Client: The target is a PID domain-containing protein from Rhabditida, possibly just one domain of it, and the binder is a 79-residue minibinder.

Target: MQSSLLACNVAYIGSVDCESLTGSECVRRAVARTVEDTQRGLSRPVSVHFKVSSQGVTLTDNTRKVFFRRHFPVNTVIFAGMDPADRKFDNYCVIGFHDSCVRNARLFAIVARKPSSMENACHVFAEFEPEQPASAVVNFINKVLFANRRS

Starting design: MTAEEAKKILKEYGFDLLAKYYGKLKNRAKELGADLSEEELLRIVLAIMEDIDQRPRPDATEEDLLKMMLEKLEKALSQ

Co-folded model of the target and the binder:
Amino acid sequence: MQSSLLACNVAYIGSVDCESLTGSECVRRAVARTVEDTQRGLSRPVSVHFKVSSQGVTLTDNTRKVFFRRHFPVNTVIFAGMDPADRKFDNYCVIGFHDSCVRNARLFAIVARKPSSMENACHVFAEFEPEQPASAVVNFINKVLFANRRS
Amino acid sequence: MTAEEAKKILKEYGFDLLAKYYGKLKNRAKELGADLSEEELLRIVLAIMEDIDQRPRPDATEEDLLKMMLEKLEKALSQ
């Protein structure tokens, strides 16, 4: 029996608190806010290693020592989806960008319960590698993390 | 809950830097006059790090991040 695994680089744009919200509207709001923060210079997106398995989602920033690994246990990941507004993000500003990266990238997000409370946060990413479009990542998350939750 | 148990929880979520500085944050809370259980402190420091992580700052040094943690702790306890 083989375990499923997806690992690729994506751009991490930022996150916002969602209180009890989830679903596509939570994603729309988070994308709008995090893209605005980037445009205003309040944050700088960075490439991260994005790993999905039956255990959950793990982010690793291999380009900086101080941007640490983050793990979202499978039971905390509530939703994954594409930006409903289909916004395009120019990855040129992302730390870790190089000539083979996607430039006008599609955005996707995960909604996860925060470890500090019963509230949610939405974490926004952009596709970064041409071989791994955002839709493929979202589809894989839905298959691996959510397929067994419905009963 | 012990301080070592709190640090283990932080590492499980990937907050290794927060686990590293947990003791400094605890001492700072005491300096500010806060009388917190380990569970109360853990919840506060988790919320601080979750907030810091929401806007990536790849140019920030470890020292910059510690200053941010301490500033946010002071603000949280002055409420």
């Amino acid at each position: 029996m083989q375990s499923s695994l997806l690992a690729c680089n994506v751009a991490y744009i930022g996150s916002v608190d969602c209180e009890s919200l989830t679903g596509s509207e939570c994603v729309r709001r988070a994308v709008a806010r995090t893209v605005e923060d980037t445009q205003r210079g309040l944050s700088r997106p960075v490439s991260v290693h994005f790993k999905v398995s039956s255990q959950g989602v793990t982010l690793t920033d291999n380009t900086r020592k101080v941007f640490f690994r983050r793990h979202f246990p499978v039971n905390t990941v509530i939703f994954a989806g594409m930006d409903p507004a289909d916004r395009k993000f120019d990855n040129y500003c992302v730390i870790g960008f190089h000539d083979s990266c996607v430039r006008n990238a599609r955005l996707f997000a995960i909604v996860a319960r925060k470890p500090s409370s019963m509230e949610n946060a939405c974490h926004v990413f952009a596709e970064f590698e041409p071989e791994q479009p955002a839709s493929a990542v979202v589809n894989f998350i839905n298959k691996v993390l959510f397929a067994n939750r419905r009963s | 809950m012990t301080a070592e148990e709190a640090k283990k929880i932080l590492k499980e979520y990937g907050f290794d830097l927060l686990a590293k500085y947990y003791g400094k944050l605890k001492n700072r809370a005491k300096e500010l006059g806060a009388d917190l259980s380990e569970e109360e402190l853990l919840r506060i420091v988790l919320a601080i790090m979750e907030d810091i992580d929401q806007r990536p700052r790849p140019d920030a040094t470890e020292e910059d991040l510690l200053k941010m943690m301490l500033e946010k702790l002071e603000k949280a306890l002055s409420q």

How does the binder sit?

Consultant: Every structure and binding outcome here is computed, not measured. The binder's third helix and following loop make most contacts: L46 and E50 meet the target's loop around P115, Q54 pairs backbones with target S15, and P56 with target R44. From the first helix, Y13 pairs with target H71. Each candidate edits the best design so far, the template.

Client: Binder L46 rests on target P115 and S116, while loop residue A60 grazes target V66. Should I prioritize L46E+A60V?

Consultant: No, predicted binding falls sharply. No reliable pose emerges. A charge may suit the proline surface poorly, but either edit could be responsible.

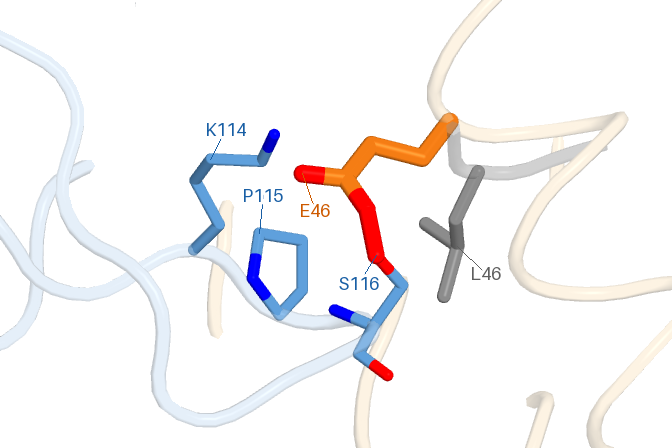
L46E beside target K114, P115 and S116, with the old side chain gray, the new orange and the target's residues blue. These views use one predicted model apiece and draw its polar contacts as dashes; some don't hold up in repeat predictions, and the text doesn't count them.

Client: Binder Q54 touches target S15 and V16 and hydrogen-bonds to D17; fourth-helix E62 brushes target V66. What does Q54Y+E62D do to binding?

Consultant: It greatly weakens predicted binding, leaving the pose uncertain. Tyrosine may be too bulky beside the paired backbones, though its effect isn't isolated.

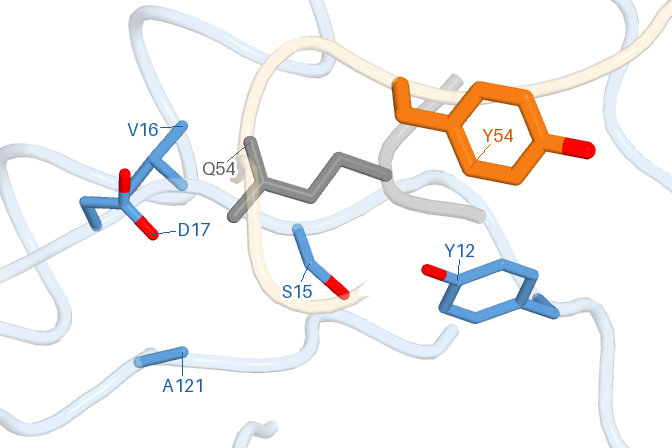
Q54Y laid onto the earlier pose, near target S15, V16 and D17.

Client: Third-helix R43 and A47 barely reach target S116. Say whether R43F+A47K raises binding.

Consultant: It doesn't; predicted binding drops steeply, with no dependable pose. Such faint original contacts don't explain that.

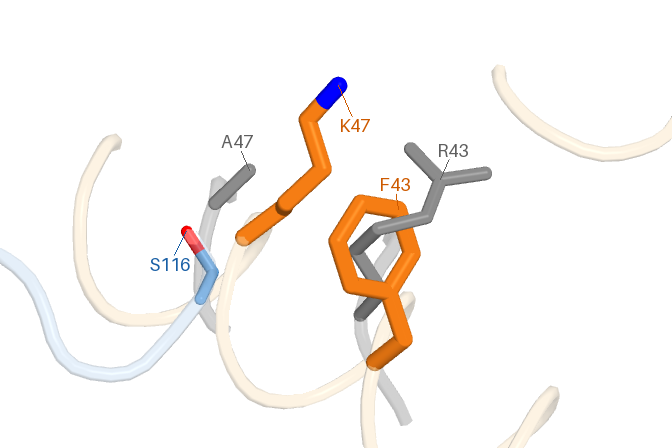
R43F and A47K with target S116.

Client: Returning to the glutamine that bonds to target S15 and D17, is Q54A likely to strengthen binding?

Consultant: No, it is predicted to weaken it. Alanine holds no steady contact, the pose shifts, and binder R55 loses its salt bridge to target D37. Glutamine probably helps anchor this stretch.

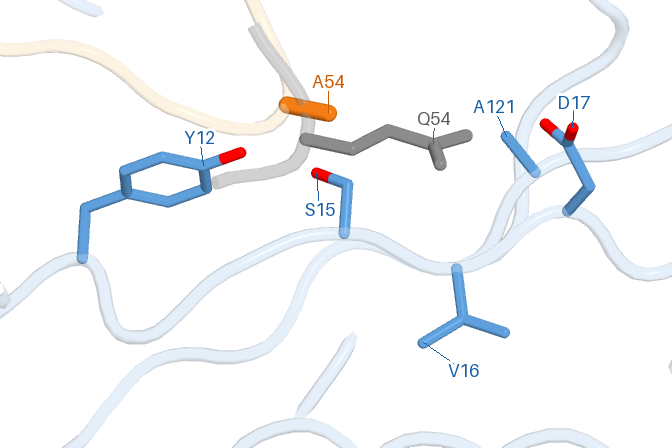
Q54A near target S15, V16 and D17.

Client: Binder Q54 reaches target D17, and loop residue D59 forms salt bridges with target R44 and R64. Does Q54D+D59G make a weaker or stronger binder?

Consultant: A far weaker one in the prediction, without a trustworthy pose. Aspartate may repel target D17, while glycine gives up the salt bridges; either could matter.

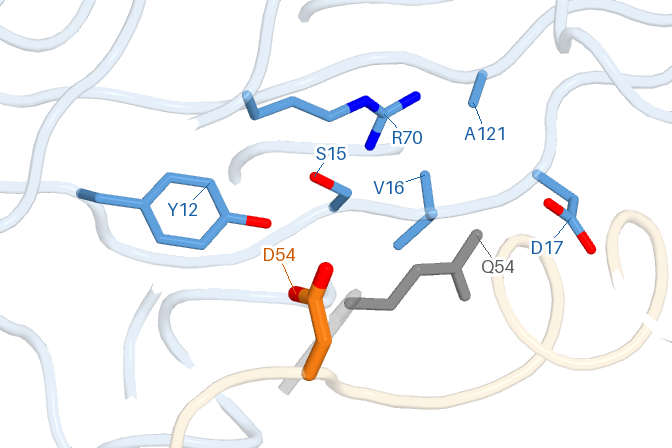
Q54D laid onto the earlier pose, near target S15, D17 and R70.

Client: Second-helix L17 has no steady target contact; binder P56 nestles against target Y12, I13, G14 and R44. Would you expect L17W+P56K to help engagement?

Consultant: No, I expect it to hinder engagement. Neither new residue holds a contact, the pose moves, and backbone bonds to target Y12 and S15 disappear. Proline's rigid ring may shape the loop, although the tryptophan could also contribute.

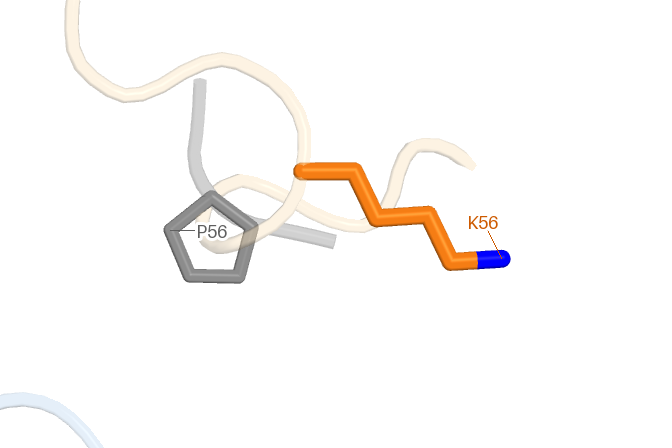
P56K, with the old binder laid onto the new pose.

Client: In the binder's loops, F15 leans on target R70, while P58 touches target R44 and I95 and bonds through its backbone to R64. Should I prioritize F15V+P58W?

Consultant: No, modelled binding falls a long way, and no pose is convincing. Losing the phenyl ring or crowding the proline's site could each explain it.

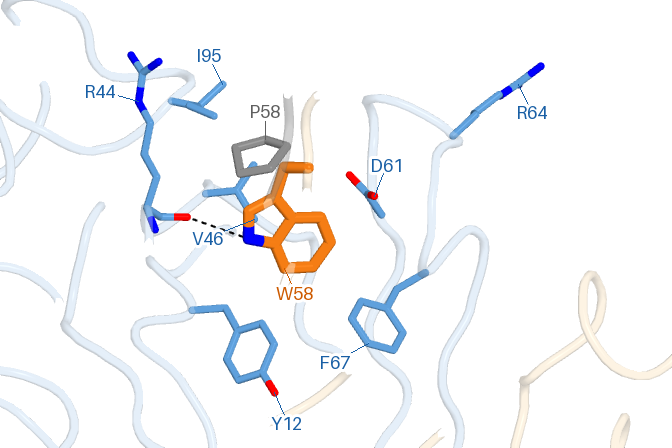
P58W near target R44, R64 and I95.

Client: Binder E50 lies against target K114 and P115 and hydrogen-bonds to S116; binder R55 pairs with target D37. What does E50N+R55E do?

Consultant: It weakens computed binding severely, leaving no reliable pose. Asparagine may be too short, and glutamate may repel target D37; their effects aren't separated.

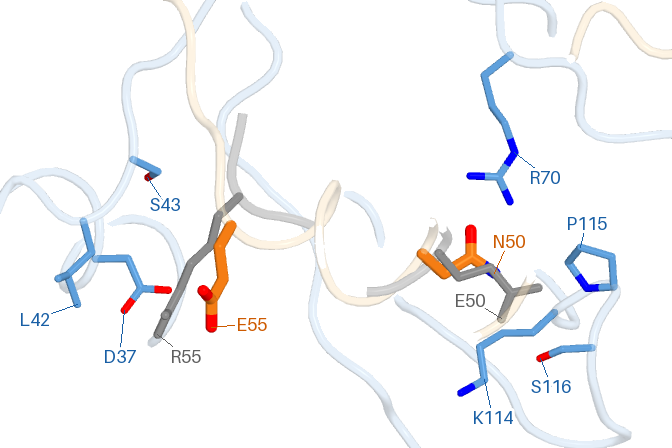
E50N and R55E laid onto the earlier pose, with target D37, K114, P115 and S116.

Client: Third-helix D53 bonds through its backbone to target Y12, and its neighbour Q54 contacts target S15 through D17. Say whether D53Y+Q54A raises binding.

Consultant: It does in the prediction, and this becomes the template. Y53 keeps the backbone bond and adds contact with target V66, F67 and R70, while A54 still pairs with target S15. Since Q54A alone hurt, the tyrosine appears responsible, probably by covering that largely nonpolar patch.

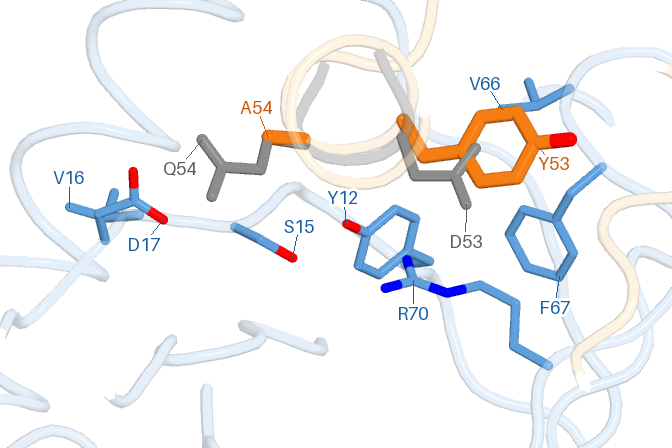
D53Y and Q54A with target Y12, S15, V66, F67 and R70.

Client: Binder L46 still rests on target P115 and S116. Is L46M likely to strengthen binding?

Consultant: Yes, that is the prediction, and the template takes it. Methionine keeps both contacts, and binder F15 now reaches target P115. A flexible, unbranched chain may fit better here.

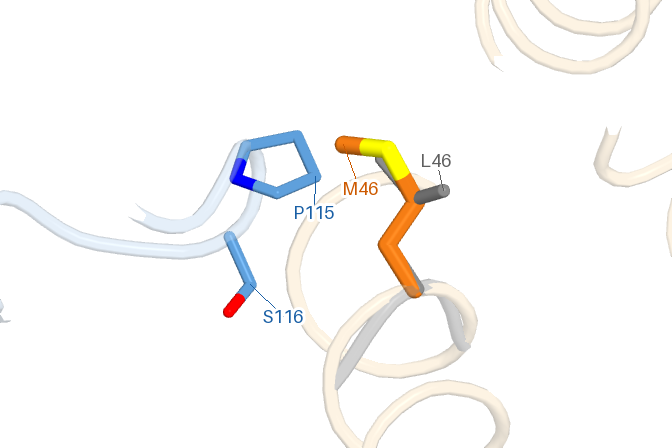
L46M beside target P115 and S116.

Client: Binder A47 skims target S116, and A54 pairs with target S15. Might A47H+A54T make a weaker binder, or a stronger one?

Consultant: Much weaker, as modelled. H47 finds no steady contact. T54 keeps its pairing, but the following loop loses its salt bridge to target D37 and backbone bond to target R44. Branched threonine may distort that loop, though histidine can't be excluded.

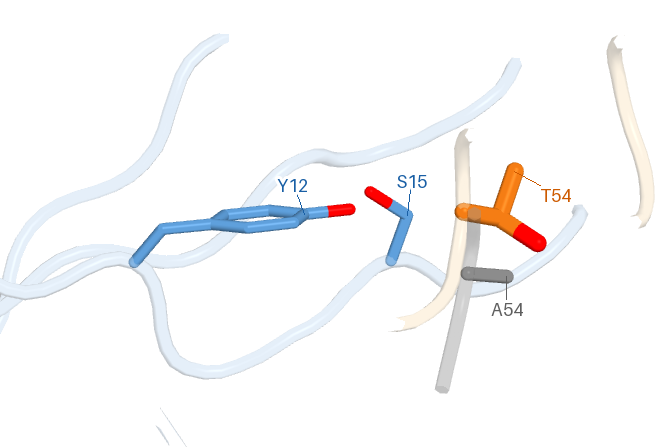
A54T with target Y12 and S15.

Client: Binder Y13 pairs with target H71 and touches P73 and P115; binder E50 contacts target K114 through S116. Would you expect Y13F+E50M to help?

Consultant: No, it is predicted to hinder engagement greatly. F13 only grazes target R69, and M50 keeps just target P115. Both edits remove polar groups that may position the binder.

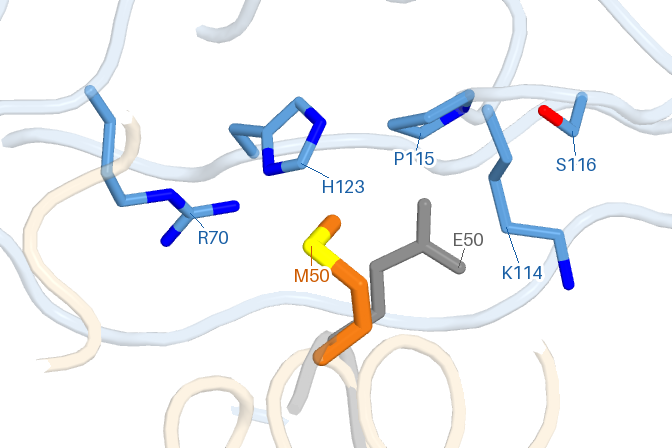
E50M near target K114, P115 and S116.

Client: In this template, binder R43 lies against target S116. Should I prioritize R43T?

Consultant: No particular reason; predicted binding is about unchanged, so the template stays. Threonine hardly reaches that serine, suggesting the contact matters little.

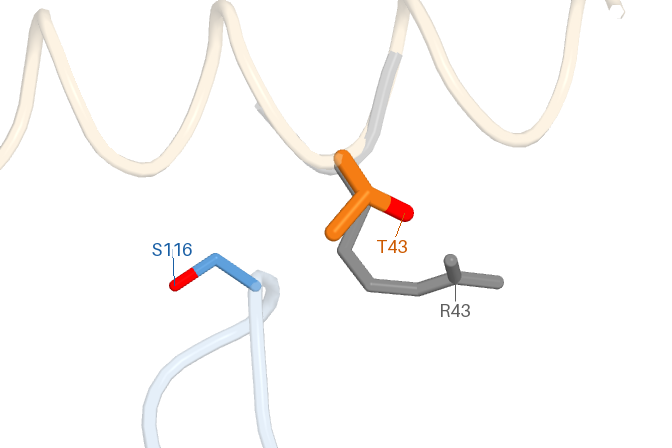
R43T with target S116.

Client: Binder E50 hydrogen-bonds to target S116, beside K114 and P115. What does E50Q do?

Consultant: It weakens predicted binding. Glutamine keeps the packing but loses the hydrogen bond. As the sizes are similar, that bond or the negative charge near target K114 probably matters.

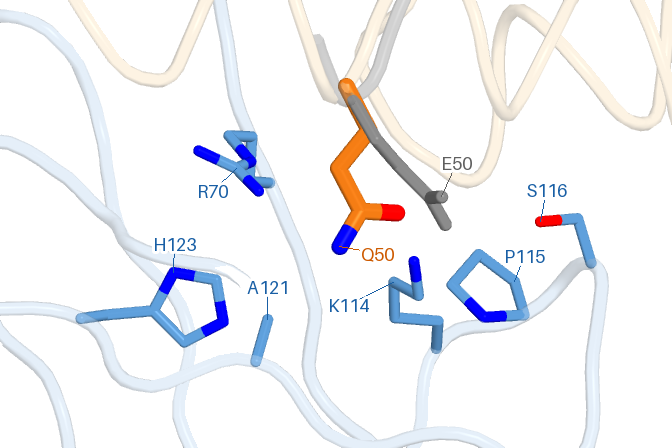
E50Q near target K114, P115 and S116.

Client: In the binder's loop, R55 bridges to target D37 and touches S43, while R57 brushes target K65 and V66. Say whether R55K+R57Q raises binding.

Consultant: It does, as computed, and both edits join the template. K55 only grazes target D37, L42 and S43, and Q57 skims target L42, K65 and V66. These light contacts don't explain the gain.

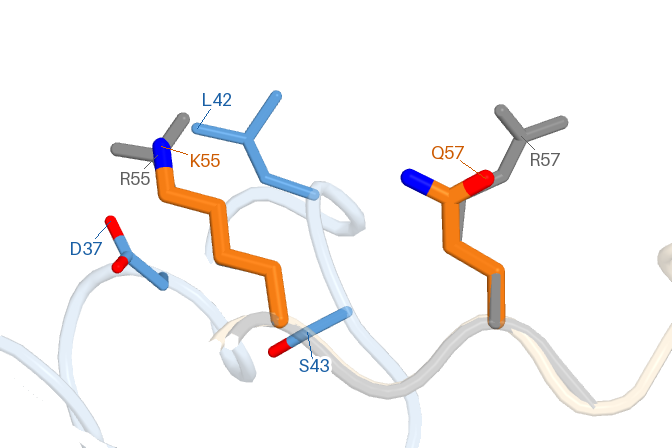
R55K and R57Q with target D37, L42 and S43.

Client: Binder D59 now scarcely touches target R44. Is D59V likely to strengthen binding?

Consultant: Yes, stronger binding is predicted, and the edit carries forward. V59 pairs backbones with target K65 and rests on F67, although binder P56 loses some packing. A nonpolar residue that favors extended backbones plausibly suits this spot.

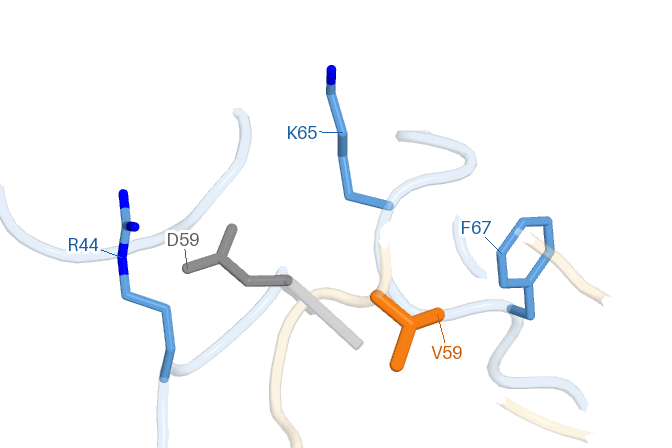
D59V with target R44, K65 and F67.

Client: Binder M46 sits against target P115 and S116. Would M46K make the binder weaker or stronger?

Consultant: Weaker, by prediction. Lysine keeps both contacts and even hydrogen-bonds to the backbone of target P115. The cost of partly burying a charge may outweigh that bond.

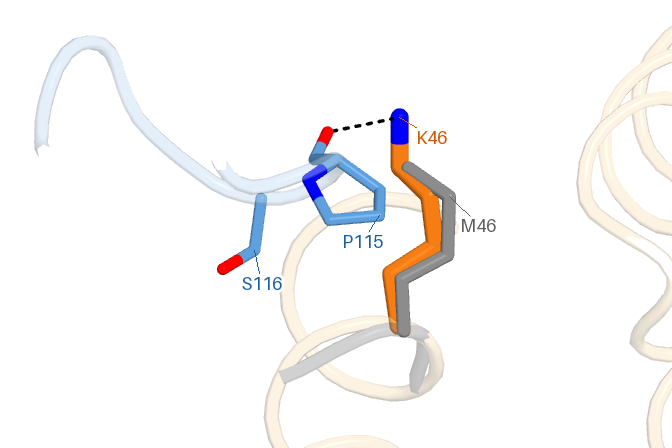
M46K beside target P115 and S116.

Client: Which design comes out best overall?

Consultant: The one carrying L46M+D53Y+Q54A+R55K+R57Q+D59V. It is predicted to bind far better than the start, with a confidently modelled interface.

Final design: MTAEEAKKILKEYGFDLLAKYYGKLKNRAKELGADLSEEELLRIVMAIMEDIYAKPQPVATEEDLLKMMLEKLEKALSQ

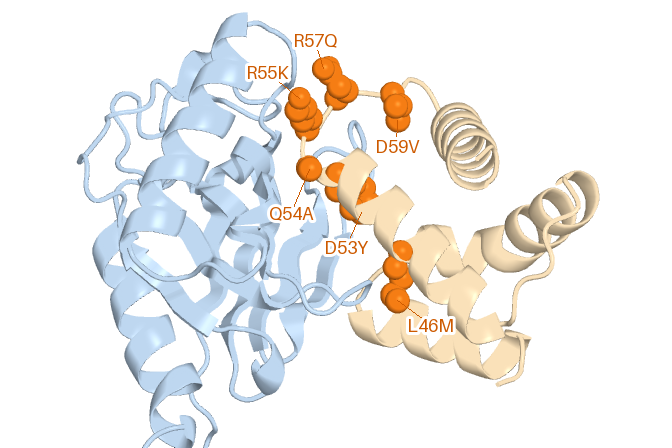
The final complex, target pale blue and binder pale orange, with side chains that differ from the start as orange spheres.

Client: What does this target want from a binder?

Consultant: The predictions favor backbone pairing supported by nonpolar packing. Binder Y13, A54, P56 and V59 pair with target H71, S15, R44 and K65, respectively. Around target F67, they favor tyrosine at binder position 53 and valine at 59 over aspartates. Against the target's P115 loop, they favor uncharged, flexible methionine at binder position 46 and glutamate at 50. Binder K55 supplies a positive charge, which forms a salt bridge with target D37 in the final model.

They argue against a charge at binder position 46, neutralizing 50, or trimming 54 to alanine without the tyrosine beside it. Replacing binder Y13, P56 or P58, reversing the charge at 55, and putting tyrosine, aspartate or threonine at 54 also look risky, though that evidence comes only from paired edits.